# Nanobody replacements at a helical patch of a DUF7041 domain

A leucine at the end of a helix marks this site on a DUF7041 domain-containing protein from Entelegynae. Around it lie other nonpolar side chains and several acidic ones. The binder is a 121-residue nanobody (VHH), numbered sequentially along its chain, as is the target. All structures and binding outcomes here are computed predictions, not measurements.

Target: MTQSVEDISFVSRVVVKIPPVWKTNIPPWLKQCETAFSLARITNDETKFSHLIANIDSETLEHVSDIILNLPVTDKYLTLKNRLTSEFQDTETQQIKKTTV

Starting nanobody: EVQLVESGGGLVQPGGSLRLSCAASGRTSGIIVIGWFRQAPGKGRELVASIFWGGTRTYYPDSVEGRFTISRDNAKRMVYLQMNSLRAEDTAVYYCAAFGRLSPYDFTQYWGQGTQVTVSS

Folding the sequences together gives this model.
Amino acid sequence: MTQSVEDISFVSRVVVKIPPVWKTNIPPWLKQCETAFSLARITNDETKFSHLIANIDSETLEHVSDIILNLPVTDKYLTLKNRLTSEFQDTETQQIKKTTV
Amino acid sequence: EVQLVESGGGLVQPGGSLRLSCAASGRTSGIIVIGWFRQAPGKGRELVASIFWGGTRTYYPDSVEGRFTISRDNAKRMVYLQMNSLRAEDTAVYYCAAFGRLSPYDFTQYWGQGTQVTVSS
Repeated sequence: MTQSVEDISFVSRVVVKIPPVWKTNIPPWLKQCETAFSLARITNDETKFSHLIANIDSETLEHVSDIILNLPVTDKYLTLKNRLTSEFQDTETQQIKKTTV
Repeated sequence: EVQLVESGGGLVQPGGSLRLSCAASGRTSGIIVIGWFRQAPGKGRELVASIFWGGTRTYYPDSVEGRFTISRDNAKRMVYLQMNSLRAEDTAVYYCAAFGRLSPYDFTQYWGQGTQVTVSS
């Protein structure tokens, strides 16, 4: 517990609870992240990016190396989210393709 | 902070080879991934190779796959780009770039100043 001033500090600080990445289930994990940001009233793109990156492992990061090595000026989180969503869809397609061989 | 210094650029004939070097100094323990971008006049920057600082995983786009090889020497804190079978369209300024963690929720990117590679007959 904090004094009323420290309570205001908590409000001014981005506090969000998101789980570590779900390696085999990334799209539902992204949905969980979105819900967590909404509950914490986090709307700032760069803040969302930092929290997402902090909870992604190195294996998942390799799929977005080009993005993180050359970050756009704006829409860092949006760019990362869209890439992660796309990678899942491609992987599912490849898995279906393998079962038809 | 991390400093990246490129070297090895120059003029080379089509079909030739060139090896670029990137020296990383400073707090390199925070680096997660490091790689090479290129930028031709009037074009955007394009990733041509990357490697994880703590691993062996690499990435190459189709435009250079099979021709370019990235490698790392941990003892010397060096990253190399071996470029073979060079073409005129490979002419560009080549930049070493890295993504690093400063603290649990603070990340940053680092860029070198670039080295010119010119492929011309």

At the start, the binder's V33 and framework F37 meet that leucine, target L69, while framework L47 rests against target D66. CDR2 covers target S58, L61 and E62, and the aromatic residues of CDR3 reach target F49 through A54. Each mutant is built on the best design so far, and its replacements are kept only if it is predicted to do better.

## 1. S50T/Y59H

In CDR2, the binder's S50 grazes target S65 and L69, and Y59 has no steady contact. When this pair is modeled, the complex is stabilized, and both replacements are kept. T50 now rests against target D66 and L69, H59 meets D66, and the binder's R57 gains a backbone hydrogen bond to target E62. Threonine's extra methyl may fill space beside the leucine, though either replacement could be responsible.

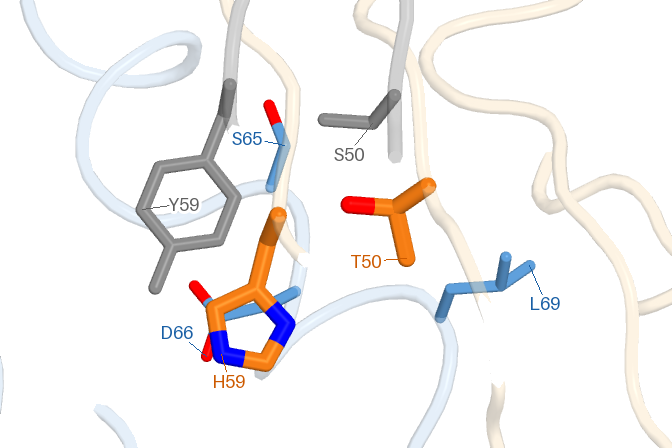
S50T/Y59H near target S65, D66 and L69, with old side chains gray, new ones orange and target residues blue. Only one of the repeated predictions is pictured each time, with dashes for its possible hydrogen bonds; only those that persist from model to model count as bonds in the text.

## 2. G35A/R57Y/Y105R

G35 in CDR1 brushes target L69, R57 lies against target E62 and H63, and Y105 in CDR3 covers target H51 and A54. This mutant is predicted to bind far less strongly than the best design so far. No reliable pose emerges, so crowding at L69 and losing a positive charge near E62 are only possible causes.

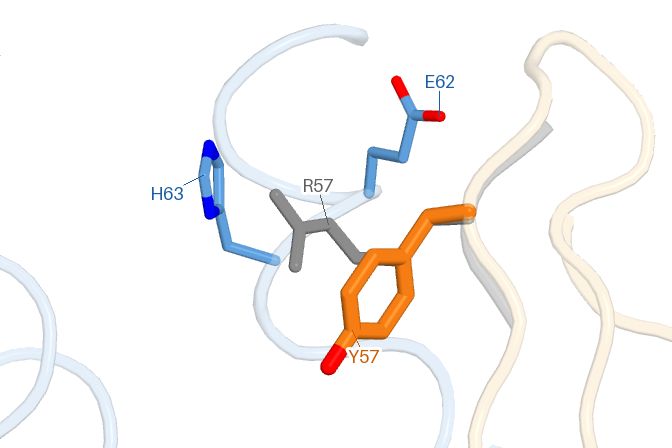
R57Y laid onto the earlier pose, beside target E62 and H63.

## 3. I32L/G55E

I32 in CDR1 only skims target L61, as G55 in CDR2 does target E62. Against the best design so far, predicted binding is much weaker. E55 hydrogen-bonds to target S58, but L32 finds no steady partner and the pose shifts, separating the binder's V33 from target S65. The new bond apparently cannot offset the rearrangement.

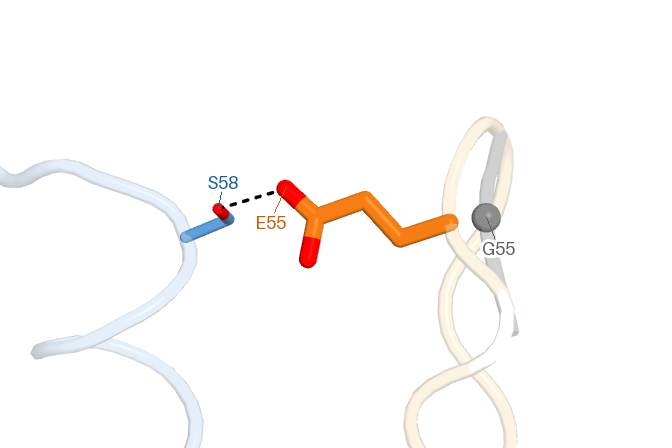
G55E beside target S58, with the old binder laid onto the new pose.

## 4. F52Y/F107W

F52 in CDR2 covers target S58, L61 and E62, and F107 in CDR3 covers target S50, I53 and A54. These replacements make the nanobody bind worse in the prediction. Y52 keeps its neighbors, but R57 loses its backbone bond to target E62. W107 moves to target E46, F49 and K76 and hydrogen-bonds to S50, suggesting that the larger ring does not fit the old seat.

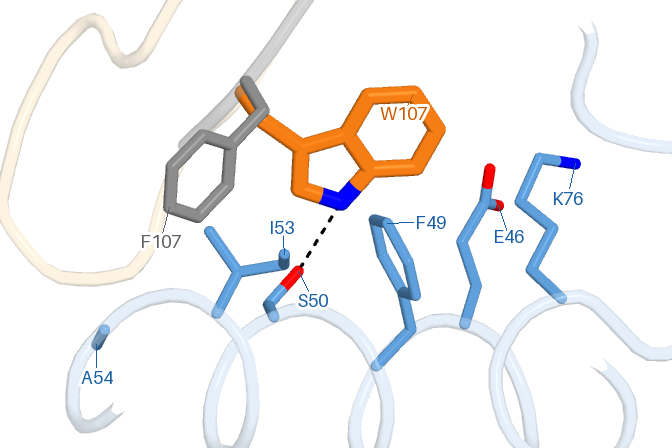
F107W among target E46, F49, S50, I53, A54 and K76.

## 5. R57N/Y105D

R57 touches target E62 and H63 and bonds to E62 through a backbone group, while Y105 lies over target H51 and A54. Computed binding after the change is greatly reduced. N57 merely touches E62, and D105 trades the ring's contacts for a backbone hydrogen bond to target S50. The short polar side chains probably cover too little surface.

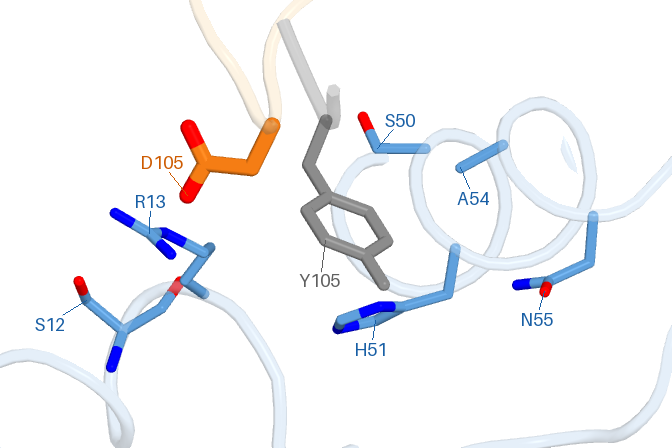
Y105D near target S50, H51 and A54.

## 6. T50K/R101L

T50 sits against target D66 and L69, while R101 in CDR3 grazes target I53 and A54. This mutant is predicted to be a far worse binder than the best design so far. It has no dependable pose. Lysine could complement D66 in charge, but may be too long for this space.

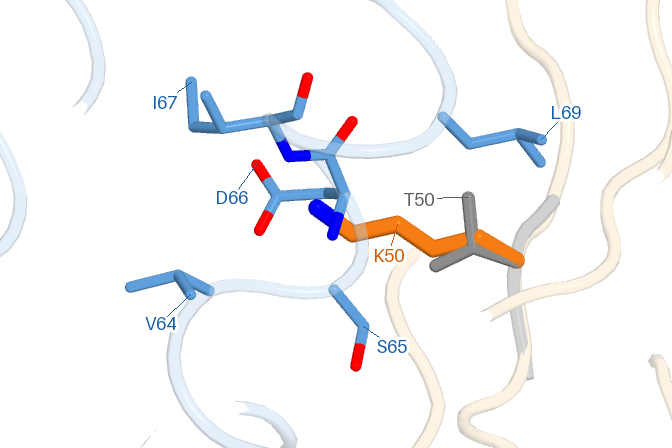
T50K laid onto the earlier pose, near target S65, D66 and L69.

## 7. V33Y/T56E

V33 nestles among target S65, I68 and L69, and T56 in CDR2 makes a backbone hydrogen bond to target E62. Modeling these replacements strongly destabilizes the complex, leaving its arrangement uncertain. Tyrosine may overfill the valine's place, and glutamate may be repelled by E62.

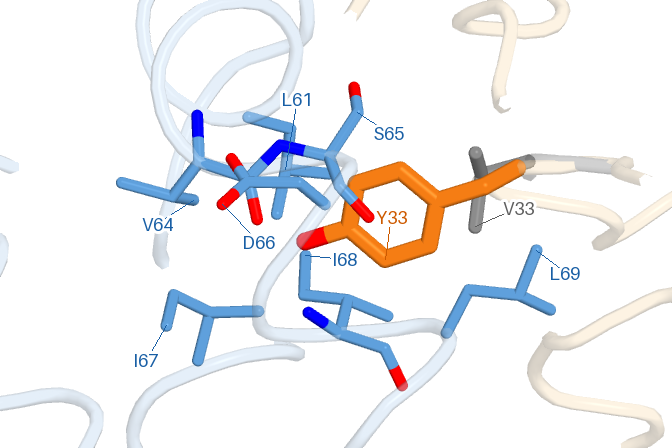
V33Y laid onto the earlier pose, near target S65, I68 and L69.

## 8. F52Y/H59Y

F52 lies across target S58, L61 and E62, and H59 meets target D66. The mutant is expected to bind less strongly than the best design so far. Both tyrosines keep these neighbors, but V33 loses target I68 and R57 again loses its backbone bond to E62. Both F52Y mutants lose that bond, hinting that the added hydroxyl disturbs CDR2.

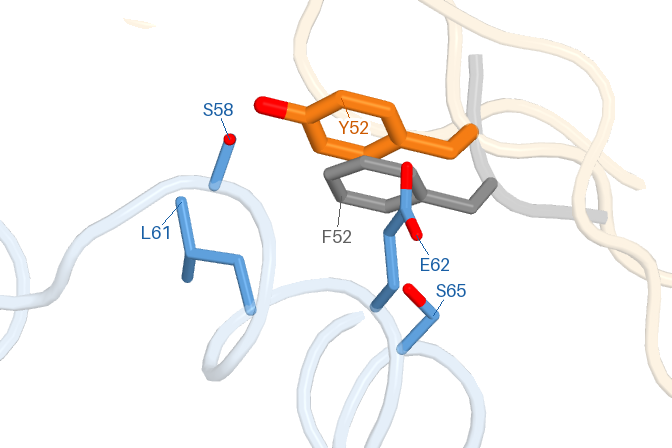
F52Y beside target S58, L61, E62 and S65.

## 9. G55E/Q109T

G55 brushes target E62, and Q109 in CDR3 touches target L69 and hydrogen-bonds to its backbone. Compared with the best design so far, predicted binding is stronger, so both replacements stay. E55 hydrogen-bonds to target S58, T109 bonds to the backbone of target I68 while still touching L69, and R57 gains a salt bridge with E62. These polar links may outweigh V33's lost contacts with target S65 and I68. G55E also appeared in mutant 3, so its value seems to depend on its company.

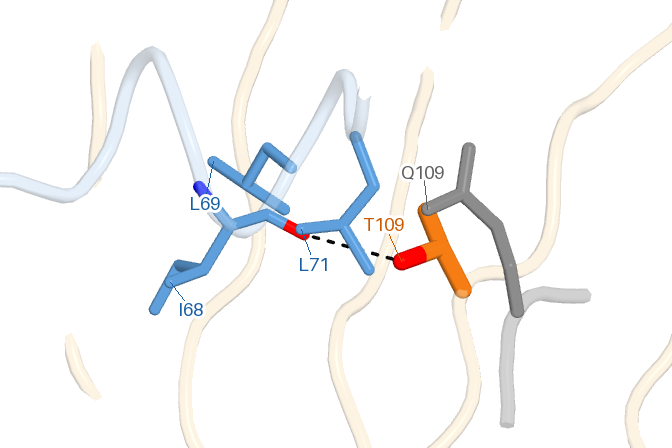
Q109T beside target I68, L69 and L71.

## 10. F99L/Y105P

In CDR3, F99 contacts target F49, I53 and I68, and Y105 contacts target S50, H51 and A54. The replacements make the modeled nanobody bind much worse. L99 reaches only I68, and P105 only S50, where the backbone hydrogen bond survives. The smaller side chains probably cannot span what the aromatic rings cover.

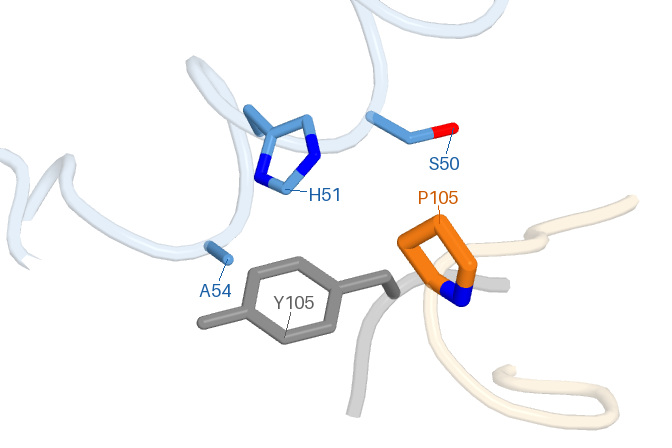
Y105P near target S50, H51 and A54.

## 11. I32L/P104R

I32 has only glancing contact with target L61, as does P104 in CDR3 with target A54. Predicted binding afterward is sharply reduced. L32 settles against L61 and R104 still only grazes A54, while the binder's W111 loses target N70. The contacts explain little, though removing proline might loosen CDR3.

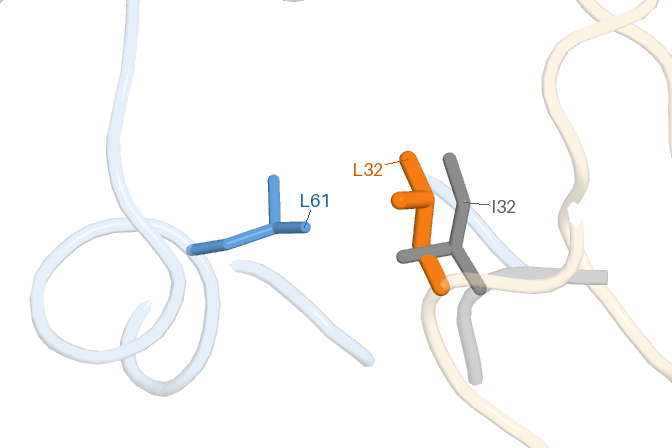
I32L beside target L61.

## 12. F52L/F99T

F52 rests on target S58, L61 and E62, and F99 on target F49, I53 and I68. The prediction makes this a far poorer binder than the best design so far. L52 loses E62. T99 hydrogen-bonds to the backbone of I68 but gives up F49 and I53, and Y105 loses target H51 and A54. A hydrogen bond seems a poor substitute for that nonpolar coverage.

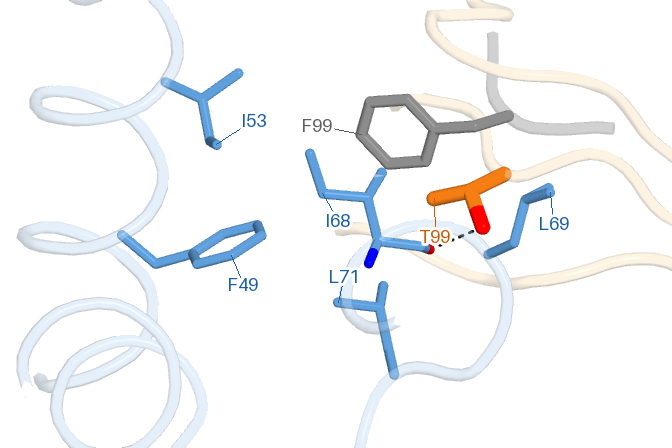
F99T near target F49, I53, I68, L69 and L71.

## 13. I32L/F52P/G54S

I32 skims target L61, F52 covers target S58, L61 and E62, and the binder's G54 in CDR2 has no steady contact. When these replacements are modeled, the complex is stabilized, and all are carried forward. P52 touches only E62, and S54 grazes S58. L32 and V33 now both meet L61, and V33 regains target S65 and I68, although R57's salt bridge disappears. Removing the ring may let CDR1 close in, which could explain why I32L fares better here than alongside F52.

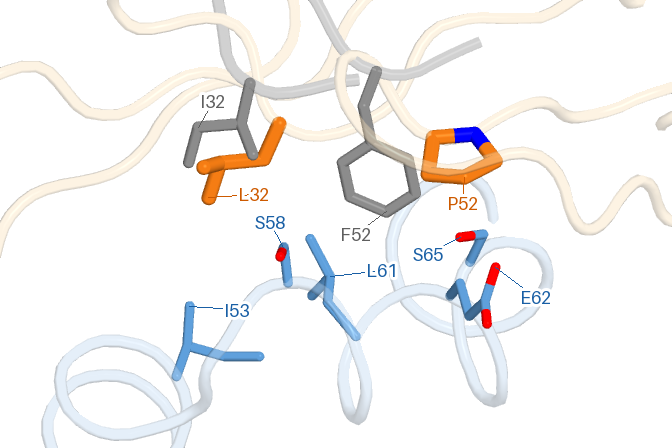
F52P and I32L near target S58, L61, E62 and S65.

## 14. A97F/F99N

A97 in CDR3 brushes target L69, and F99 contacts target F49 and I68. This mutant is computed to bind far less strongly than the best design so far. With no trustworthy pose, crowding at L69 and a polar amide facing nonpolar residues remain conjectures.

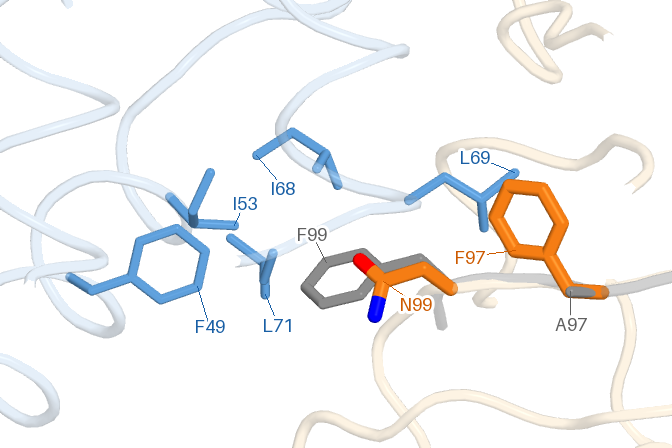
A97F/F99N laid onto the earlier pose, near target F49, I68 and L69.

## 15. G35A/T50A

G35 grazes target L69, and T50 fits against target S65, D66 and L69. Relative to the best design so far, predicted binding is much weaker. As with the earlier G35A mutant, no pose is convincing. There may be no room for a methyl at position 35, though trimming T50 could also cost contact.

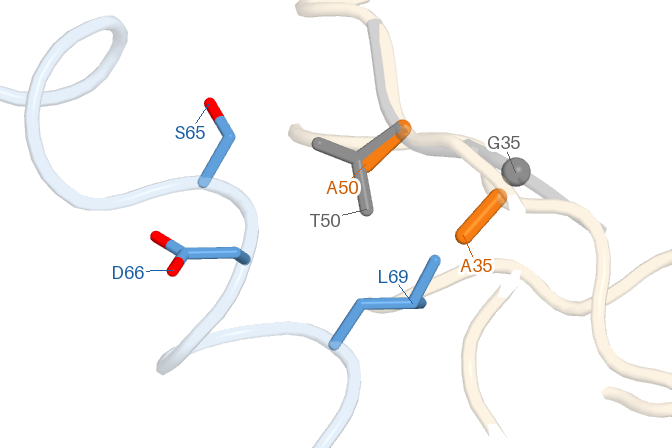
G35A/T50A laid onto the earlier pose, near target S65, D66 and L69.

## 16. T50S/P52S

T50 contacts target S65, D66 and L69, and P52 contacts target E62. The serines are predicted to make the nanobody bind far worse. The binder's S50 only brushes D66 and L69, and although S52 keeps E62, V33 loses target L61 and I68. Threonine's methyl, proline's rigidity or both probably help seat the binder.

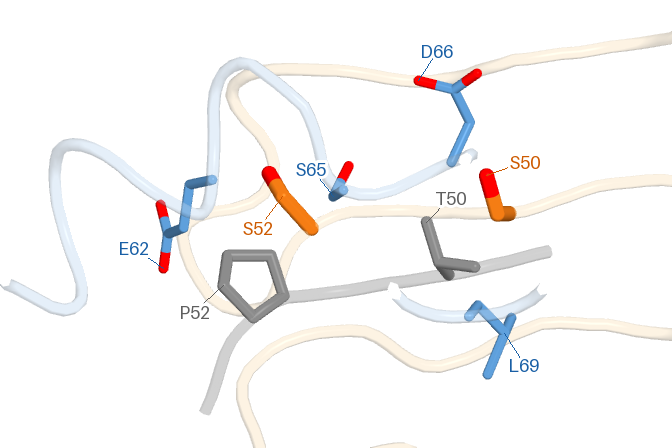
T50S/P52S near target E62, S65, D66 and L69.

## 17. T56N/F107I

T56 makes a backbone hydrogen bond to target E62, and F107 covers target S50, I53 and A54. Modeled binding after the change drops steeply. N56 has no steady contact, and I107 reaches target F49 and I53 but leaves S50 and A54. Either the lost bond or the poorer fit could be responsible.

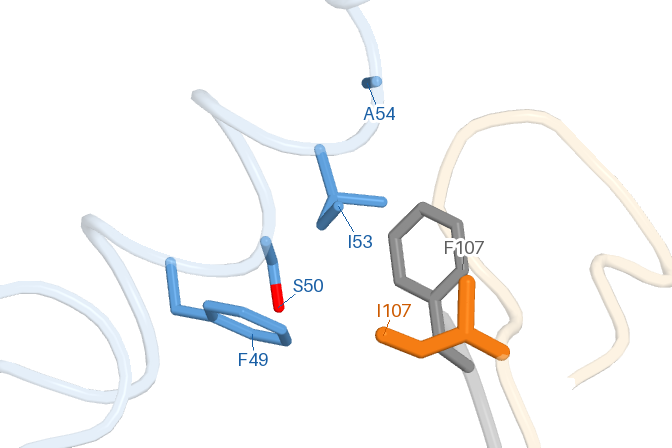
F107I near target F49, S50, I53 and A54.

## 18. P52D/F107Y

P52 rests against target E62, and F107 against target S50, I53 and A54. This mutant is expected to be a much worse binder than the best design so far. Its placement is unresolved. Aspartate may be repelled by E62, and tyrosine's hydroxyl may not fit the phenylalanine's seat.

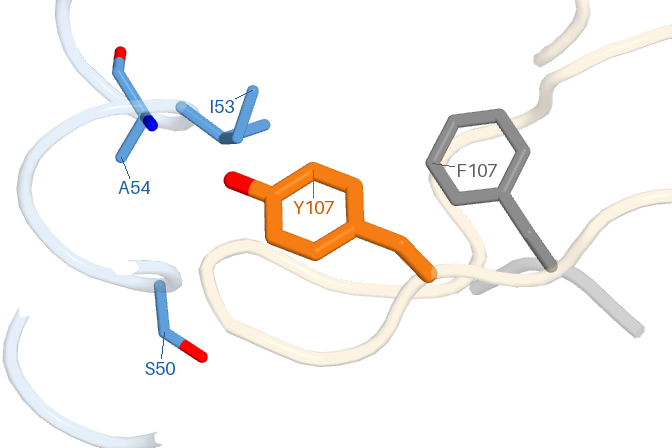
F107Y near target S50, I53 and A54.

## What this target wants

The best design overall is mutant 13, which carries I32L/S50T/F52P/G54S/G55E/Y59H/Q109T. It is predicted to bind far better than the start, and its interface is modeled with confidence.

Final nanobody: EVQLVESGGGLVQPGGSLRLSCAASGRTSGILVIGWFRQAPGKGRELVATIPWSETRTHYPDSVEGRFTISRDNAKRMVYLQMNSLRAEDTAVYYCAAFGRLSPYDFTTYWGQGTQVTVSS

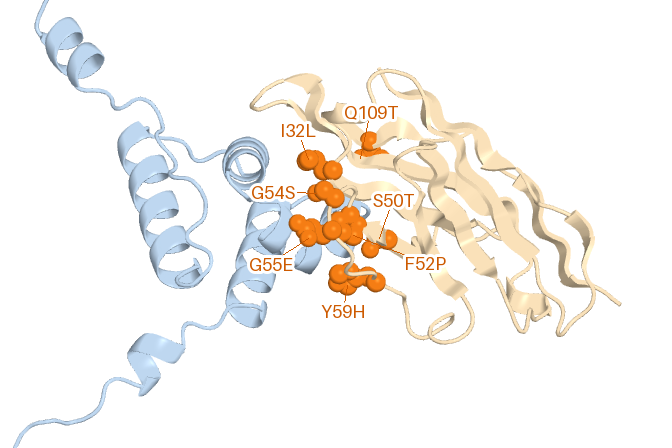
The final complex, with the target pale blue, the binder pale orange and side chains that differ from the start as orange spheres.

Because the replacements came in groups, preferences at single positions are inferences. The predictions favor compact side chains along target L61, S65, I68 and L69, supplied by the binder's L32, V33 and T50, with framework F37 and L47 alongside and glycine kept at position 35. They also favor the CDR3 aromatics: F99 against target F49 and I68, Y105 against H51 and A54, and F107 against S50, I53 and A54.

In CDR2, the favored arrangement has proline at position 52 together with L32 and S54, and backbone hydrogen bonds from T56 and R57 to target E62. H59 lies by target H63 and D66 and hydrogen-bonds to R83. E55 bonds to target S58 and is tolerated despite the like charges of target E59 and E62.

The predictions argue against added bulk near target L69, acids at binder positions 52 and 56, and trading the CDR3 rings for smaller or polar side chains, even when a hydrogen bond comes in exchange.